User: The target is a bacterial Ubiquitin Mut7-C domain-containing protein, possibly just one domain of it: MEAHVQIKLFANLKKFLPETADRYPIAPGISVKDLLIQMQVPLEESKLIFVNGVKSAPEALLRGGERIGVFPPVGGG

The starting antibody Fv, numbered sequentially along each chain, is: VH: QVQLVQSGSELKKPGASVKVSCKASEYASTFINVNWVKQAPGQGFEWMGWINAHTGRPTYAQGFTGRFVFSLDTSVSTAYLQISSLKAEDTATYYCANSWNLAMDYWGQGTTVTVSS VL: DVVMTQTPPSLPVNPGEPASISCRSSQSLDDSDSAIYLHWYLQKPGQSPQLLIYKASIRFSGVPDRFSGSGSGTDFTLKISWVEAEDVGVYFCSQFLDNTFTFGGGTKLEIK

Backbone model:
Amino acid sequence: MEAHVQIKLFANLKKFLPETADRYPIAPGISVKDLLIQMQVPLEESKLIFVNGVKSAPEALLRGGERIGVFPPVGGG
Amino acid sequence: QVQLVQSGSELKKPGASVKVSCKASEYASTFINVNWVKQAPGQGFEWMGWINAHTGRPTYAQGFTGRFVFSLDTSVSTAYLQISSLKAEDTATYYCANSWNLAMDYWGQGTTVTVSS
Amino acid sequence: DVVMTQTPPSLPVNPGEPASISCRSSQSLDDSDSAIYLHWYLQKPGQSPQLLIYKASIRFSGVPDRFSGSGSGTDFTLKISWVEAEDVGVYFCSQFLDNTFTFGGGTKLEIK
Repeated sequence: MEAHVQIKLFANLKKFLPETADRYPIAPGISVKDLLIQMQVPLEESKLIFVNGVKSAPEALLRGGERIGVFPPVGGG
Repeated sequence: QVQLVQSGSELKKPGASVKVSCKASEYASTFINVNWVKQAPGQGFEWMGWINAHTGRPTYAQGFTGRFVFSLDTSVSTAYLQISSLKAEDTATYYCANSWNLAMDYWGQGTTVTVSS
Repeated sequence: DVVMTQTPPSLPVNPGEPASISCRSSQSLDDSDSAIYLHWYLQKPGQSPQLLIYKASIRFSGVPDRFSGSGSGTDFTLKISWVEAEDVGVYFCSQFLDNTFTFGGGTKLEIK
């Protein structure tokens, strides 16, 4: 069964955003980490992860319908 | 059920180019990452890299960053591997494989490219 | 690159007997996020590879429950609780670490 998530990438991570970001397909049960790897977003640049507005770990599992925000490391300050 | 169908085997001379296709035979919306895998005669598998089906962004494995190009034609649900300046060492069977959960769940039947004078 | 060492290279077995295949990685495949990207495939004679087990221990859809995977760190095992004639072929593992897949050299399972 195919599911979808909404993905927002911020700052310099925006270059990894697909045209399908508003409804990106996932296999239910995939982790945020797996998703970022499949999208070729460098994990070392994925400093803060939010799922439905809540700070979350990379191992958080997705079932579909979530809003995911990813922020890079803050430079100098 | 997903089935990946690759183009037919090819006999080429050194210096030529080849373009291998990989088409989903069932409804093609299921591609996530299309992997390319090389198997030289009598050898194991070697991952060449992948292309994200939603962004078109390729990642090439070390050793495959020069003469190898991955591309997509989403209008016909097809991924391509192009190899330029063919060398004898390129003689191999090339597989496409879709992956999700970072595992290659469905593989094409393979395309054998033979490079000889 | 992570080197996958697979043993044995050849495994003759009688039908109905168990079989065990090992993969060892040159680096630990565990990480702090607890995902282990270790997978097992079977390539039957004249066929393309098919996925058996992913993430070390999860059976892919349609795979008989006589196949099981286990392991952590650098040591992983595929077990077949009883071998059937249709199981002949080359079994190989793969791993994903540092944005790179690598494969084991394969184990040829044969009926005695």

Reply: Every structure and effect on binding here is a prediction model's presumably reasonable guess, not a measurement.

User: What does heavy N52M, in CDR-H2, do?

Reply: Predicted affinity falls. Heavy N52 hydrogen-bonds to the target's Y24 and to the backbone of its Q38. Methionine instead rests against target P18, Y24 and M39, and heavy W50 loses its contact with target I37. Heavy S29 gains a hydrogen bond to target E2, but the new contacts apparently cannot replace those of the small polar amide.

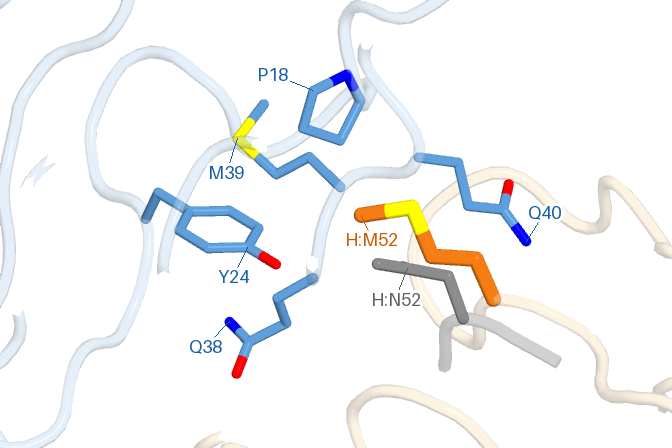
Heavy N52M beside target P18, Y24, Q38, M39 and Q40, with the old side chain gray, the new one orange and target residues blue. The close-ups each come from a single predicted structure, whose polar contacts are dashed; some don't hold up in repeat predictions, and the text doesn't count them.

User: And heavy H54N, in the same loop?

Reply: This is expected to hurt. The histidine hydrogen-bonds to target T20 and lies against Y24 and P25. Asparagine gives these up for contact with target P18, which probably outweighs the added contact between heavy L102 and target Q38.

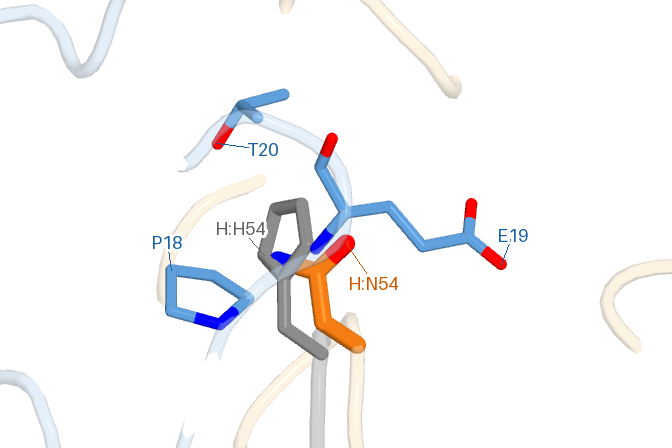
Heavy H54N near target P18, E19 and T20, with the old binder overlaid on the new pose.

User: How does heavy I32S, in CDR-H1, fare?

Reply: Predicted affinity stays about level, and the mutation is not kept. Isoleucine sits against target P25, whereas serine only grazes target Q38. Heavy W100 picks up contact with P25, which may make up for the missing isoleucine.

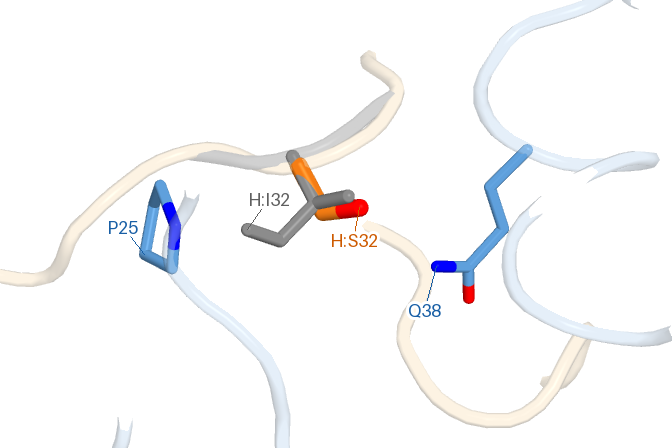
Heavy I32S with target P25 and Q38.

User: What about heavy L102T, in CDR-H3?

Reply: The predicted effect is negative. Leucine makes a hydrophobic contact with target I37, which the shorter, more polar threonine hardly reaches. Other contacts appear, including heavy W100 with target P25 and heavy N101 with target D34, but they seem not to compensate for the poorer fit.

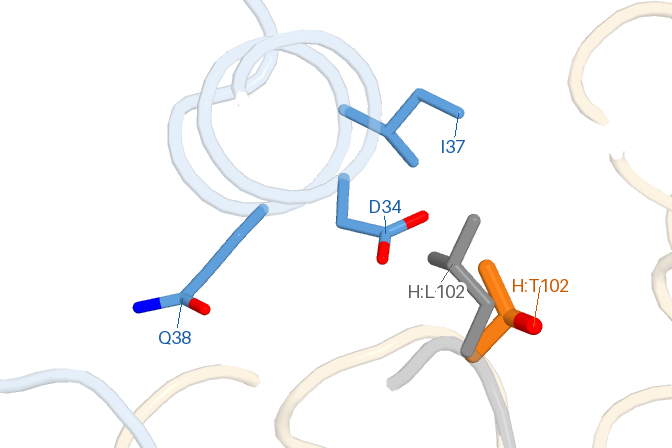
Heavy L102T with target D34, I37 and Q38.

User: What happens with heavy L102F?

Reply: By the model, this design is far less likely to bind. It has no reliable placement on the target, so the phenylalanine's contacts are unknown. A rigid ring may be too bulky for the space leucine fills beside target I37. Together with the threonine result, this suggests that size and shape matter here as well as hydrophobicity.

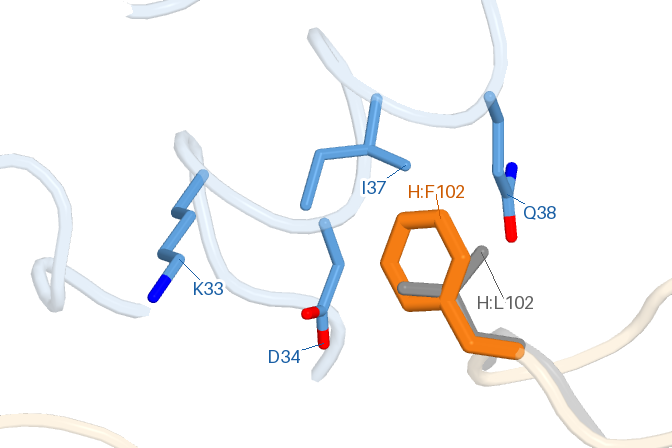
Heavy L102F overlaid on the earlier design's pose, near target K33, D34, I37 and Q38.

User: Back in CDR-H2, what does heavy N52D do?

Reply: Predicted affinity falls sharply, and the model cannot settle on a bound arrangement. Aspartate has nearly the shape of asparagine, but it is charged and lacks the amide's hydrogen bond donor. Heavy N52 probably donates to the backbone carbonyl of target Q38, something neither aspartate nor methionine can do.

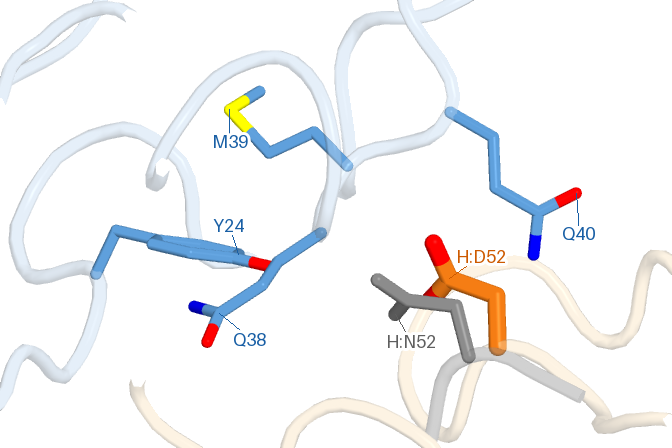
Heavy N52D with target Y24, Q38, M39 and Q40.

User: How about light Y37S, in CDR-L1?

Reply: It is expected to hurt badly. The tyrosine leans on target D34 and hydrogen-bonds to it, while the serine design yields no dependable complex. Serine also carries a hydroxyl, but presumably holds it too close to the backbone to reach D34.

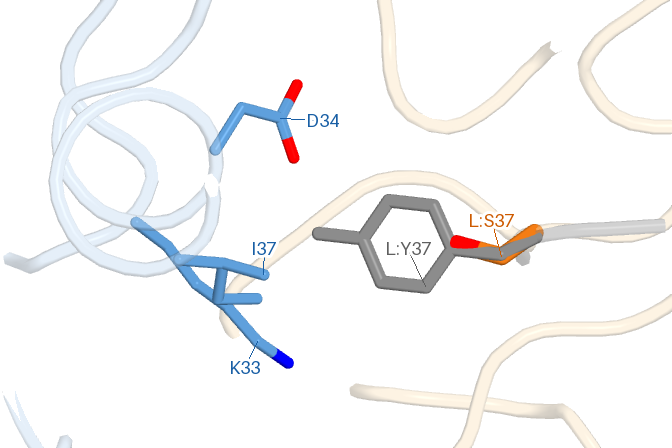
Light Y37S superposed on the earlier design's pose, near target K33, D34 and I37.

User: What comes of heavy R57A, in CDR-H2?

Reply: The predicted effect is roughly neutral, so the starting design remains the current lead. Arginine hydrogen-bonds to the backbone of target K15 and lies along F16 and Q40. Alanine loses those contacts but keeps the hydrogen bond from its own backbone to target Q40. The long side chain seems to add little, despite how much it touches.

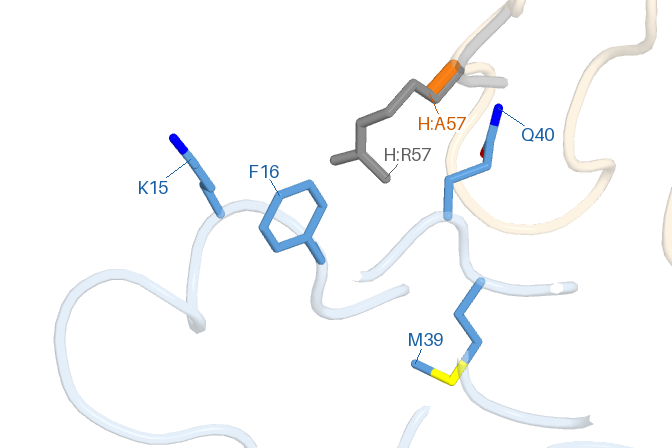
Heavy R57A with target K15, F16, M39 and Q40.

User: And heavy T30S, in CDR-H1?

Reply: Predicted affinity rises, and this design becomes the current lead. Threonine has no consistent contact with the target, and serine, smaller by a methyl group, only brushes target E2. Elsewhere, heavy W100 gains contact with target P25, and heavy L102 with target Q38. The loops may settle a little differently, but the serine's own contacts do not explain the gain.

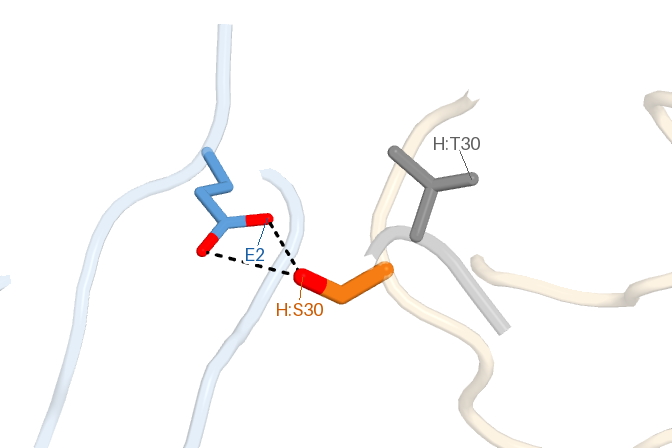
Heavy T30S with target E2.

User: On that background, what does heavy N101D do in CDR-H3?

Reply: The predicted effect is strongly negative. In the current lead, the asparagine is in faint contact with target A27, I30 and Q38. With aspartate, no credible bound structure emerges. A negative charge may be costly beside these uncharged residues, particularly with the target's acidic D34 nearby.

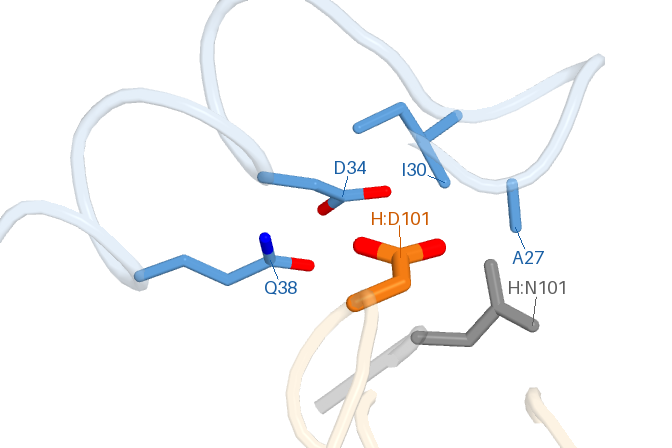
Heavy N101D placed on the earlier design's pose, near target A27, I30, D34 and Q38.

User: What about light Y37K, in CDR-L1?

Reply: This is expected to help, and it joins heavy T30S in the current lead. The tyrosine here hydrogen-bonds to target D34 and rests on target I37, whereas lysine forms a salt bridge with D34. Given the serine result, the position seems to need enough length to reach that carboxylate, with a positive charge an added advantage.

The heavy chain adjusts too. Heavy W50 and the backbone of heavy L102 engage target Q38, and heavy N101 settles against target A27. Meanwhile, heavy N33 stops pressing on Q38, and heavy W100 leaves target E2 and P25.

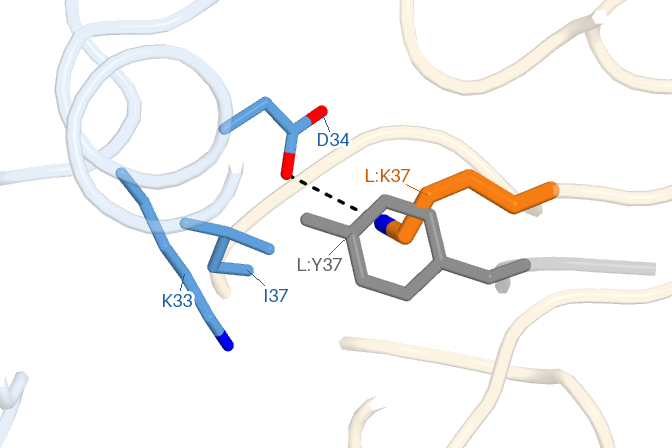
Light Y37K with target K33, D34 and I37.

User: With that lysine present, how does heavy N101D fare?

Reply: Predicted affinity again falls steeply. The asparagine now sits against target A27 and I30, and the aspartate design once more cannot be placed with confidence. The same result on both backgrounds suggests that this spot tolerates a carboxylate poorly, even with an extra positive charge in the interface.

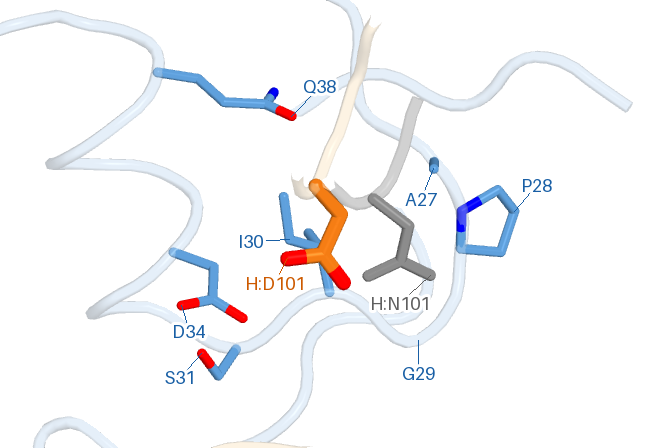
Heavy N101D overlaid on the earlier design's pose, near target A27 through S31, D34 and Q38.

User: What is the effect of heavy H54D, in CDR-H2?

Reply: The model makes this design much less likely to bind. Histidine hydrogen-bonds to target T20 and fits against T20, Y24 and P25, while the aspartate complex is too uncertain to read. Like asparagine, aspartate lacks a ring to cover that patch, and its charge may add a penalty when shielded from water.

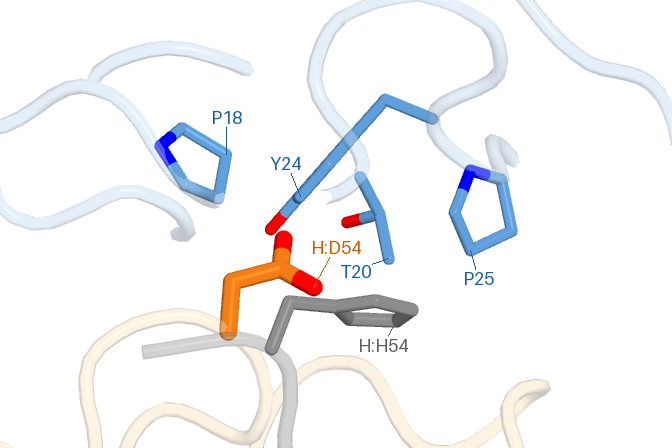
Heavy H54D superposed on the earlier design's pose, near target P18, T20, Y24 and P25.

User: And heavy S29T, in CDR-H1?

Reply: Predicted binding is essentially unchanged, so the current lead stands. Serine skims target E2 and P25, and threonine skims only E2. The position appears to lie at the rim of the interface, where an extra methyl group matters little.

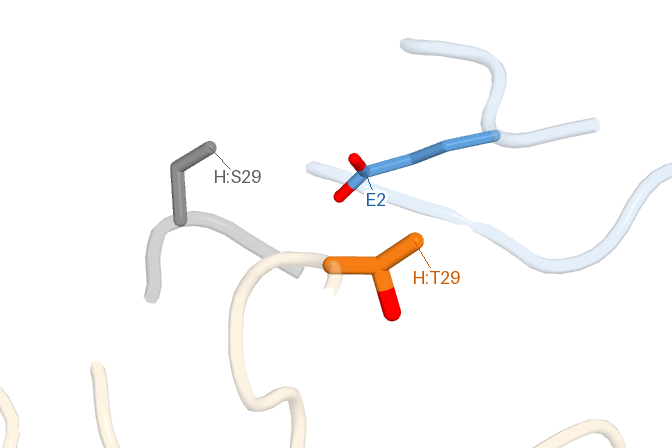
Heavy S29T near target E2, with the old binder overlaid on the new pose.

User: What does light S34N do in CDR-L1?

Reply: It is expected neither to help nor to hurt, and is not carried forward. Serine lightly touches target S31, K33, D34 and E59, while asparagine holds no lasting contact. Light S32 gains a hydrogen bond to target E59, and light D33 is no longer close to that like charge. However, light K37 now sits near the target's positive K33, so the changes may cancel.

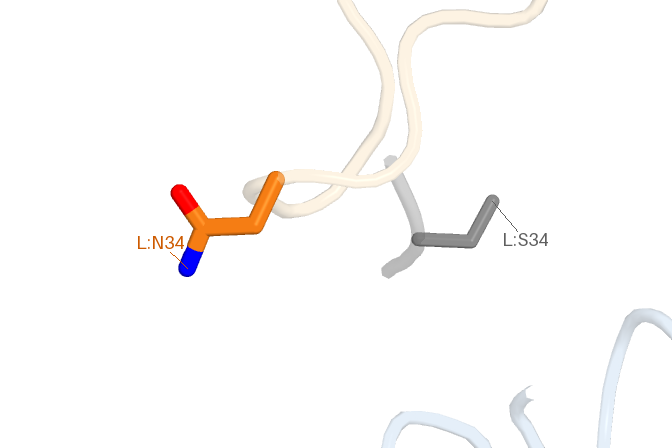
Light S34N, with the old binder overlaid on the new pose and no target residue close enough to draw.

User: How does heavy H54F, in CDR-H2, turn out?

Reply: Predicted affinity falls a long way. Phenylalanine keeps histidine's contact with target T20, Y24 and P25 and adds P18, but it cannot hydrogen-bond to T20. Heavy W50 also loses contact with target Q38, although hydrogen bonds appear elsewhere. Taken with asparagine and aspartate, this suggests that the site favors a compact ring that can also make a polar bond.

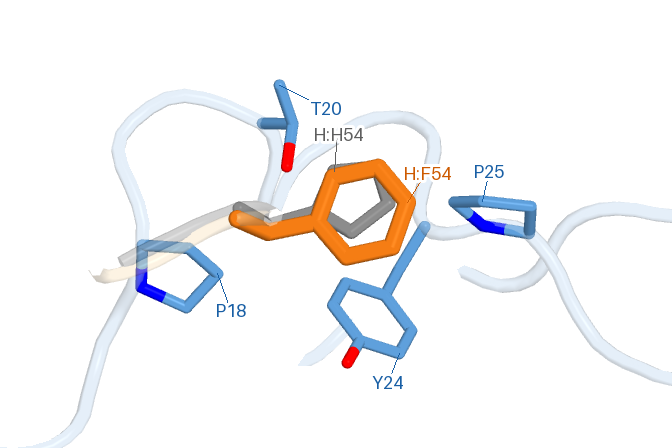
Heavy H54F with target P18, T20, Y24 and P25.

User: What about heavy I32G, in CDR-H1?

Reply: The predicted effect is negative. Isoleucine lies against target P25 and I26, and glycine makes no stable contact. Heavy W100 shifts onto those residues, but it and heavy N101 lose target A27. Since serine is tolerated here on the starting design, glycine's flexibility or complete lack of a side chain may matter more than the loss of hydrophobic bulk.

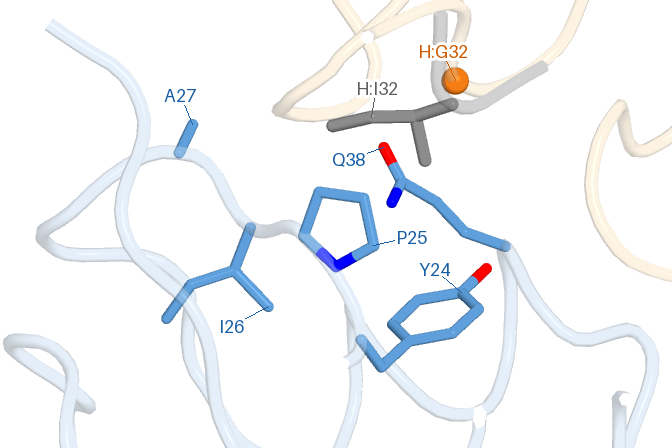
Heavy I32G with target Y24, P25, I26, A27 and Q38.

User: Which design is best overall?

Reply: It is the one carrying heavy T30S/light Y37K. By the model, it is far more likely to bind than the start, and its interface is predicted with confidence.

Its sequence is: VH: QVQLVQSGSELKKPGASVKVSCKASEYASSFINVNWVKQAPGQGFEWMGWINAHTGRPTYAQGFTGRFVFSLDTSVSTAYLQISSLKAEDTATYYCANSWNLAMDYWGQGTTVTVSS VL: DVVMTQTPPSLPVNPGEPASISCRSSQSLDDSDSAIKLHWYLQKPGQSPQLLIYKASIRFSGVPDRFSGSGSGTDFTLKISWVEAEDVGVYFCSQFLDNTFTFGGGTKLEIK

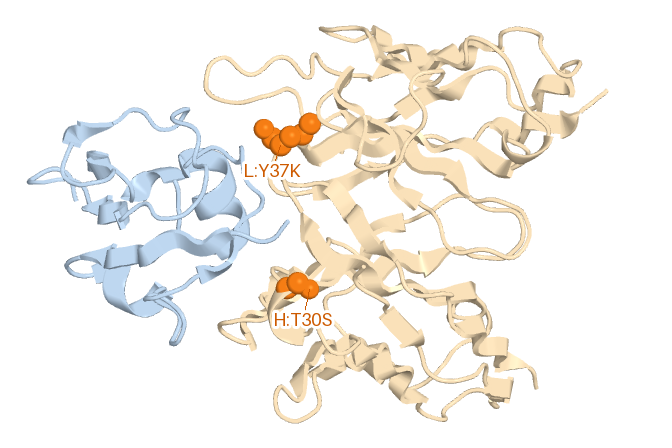
The whole final complex, with the target pale blue, the binder pale orange and the side chains that differ from the start as orange spheres.

User: What does this target want from a binder?

Reply: The predictions favor specific polar contacts from CDR-H2: an amide at heavy 52 for target Y24 and the Q38 backbone, and a histidine at heavy 54 that bonds to target T20 while covering Y24 and P25. In CDR-H3, they favor a neutral asparagine at heavy 101 beside target A27 and I30, and a leucine-sized hydrophobic residue at heavy 102 against target I37. At light 37, they prefer a long, positive side chain that reaches target D34. Heavy W50 and light F96 also rest on target I37, and light D31 pairs with target K33, though no mutation tests them.

There is more freedom elsewhere. Serine is preferred to threonine at heavy 30 for unclear reasons, and heavy S29T, heavy I32S, heavy R57A and light S34N each change predicted affinity little. The predictions argue against aspartate at heavy 52, 54 or 101, against trading the hydrogen bonds at heavy 52 or 54 for hydrophobic contact, and against threonine or phenylalanine at heavy 102, glycine at heavy 32 and a side chain as short as serine at light 37.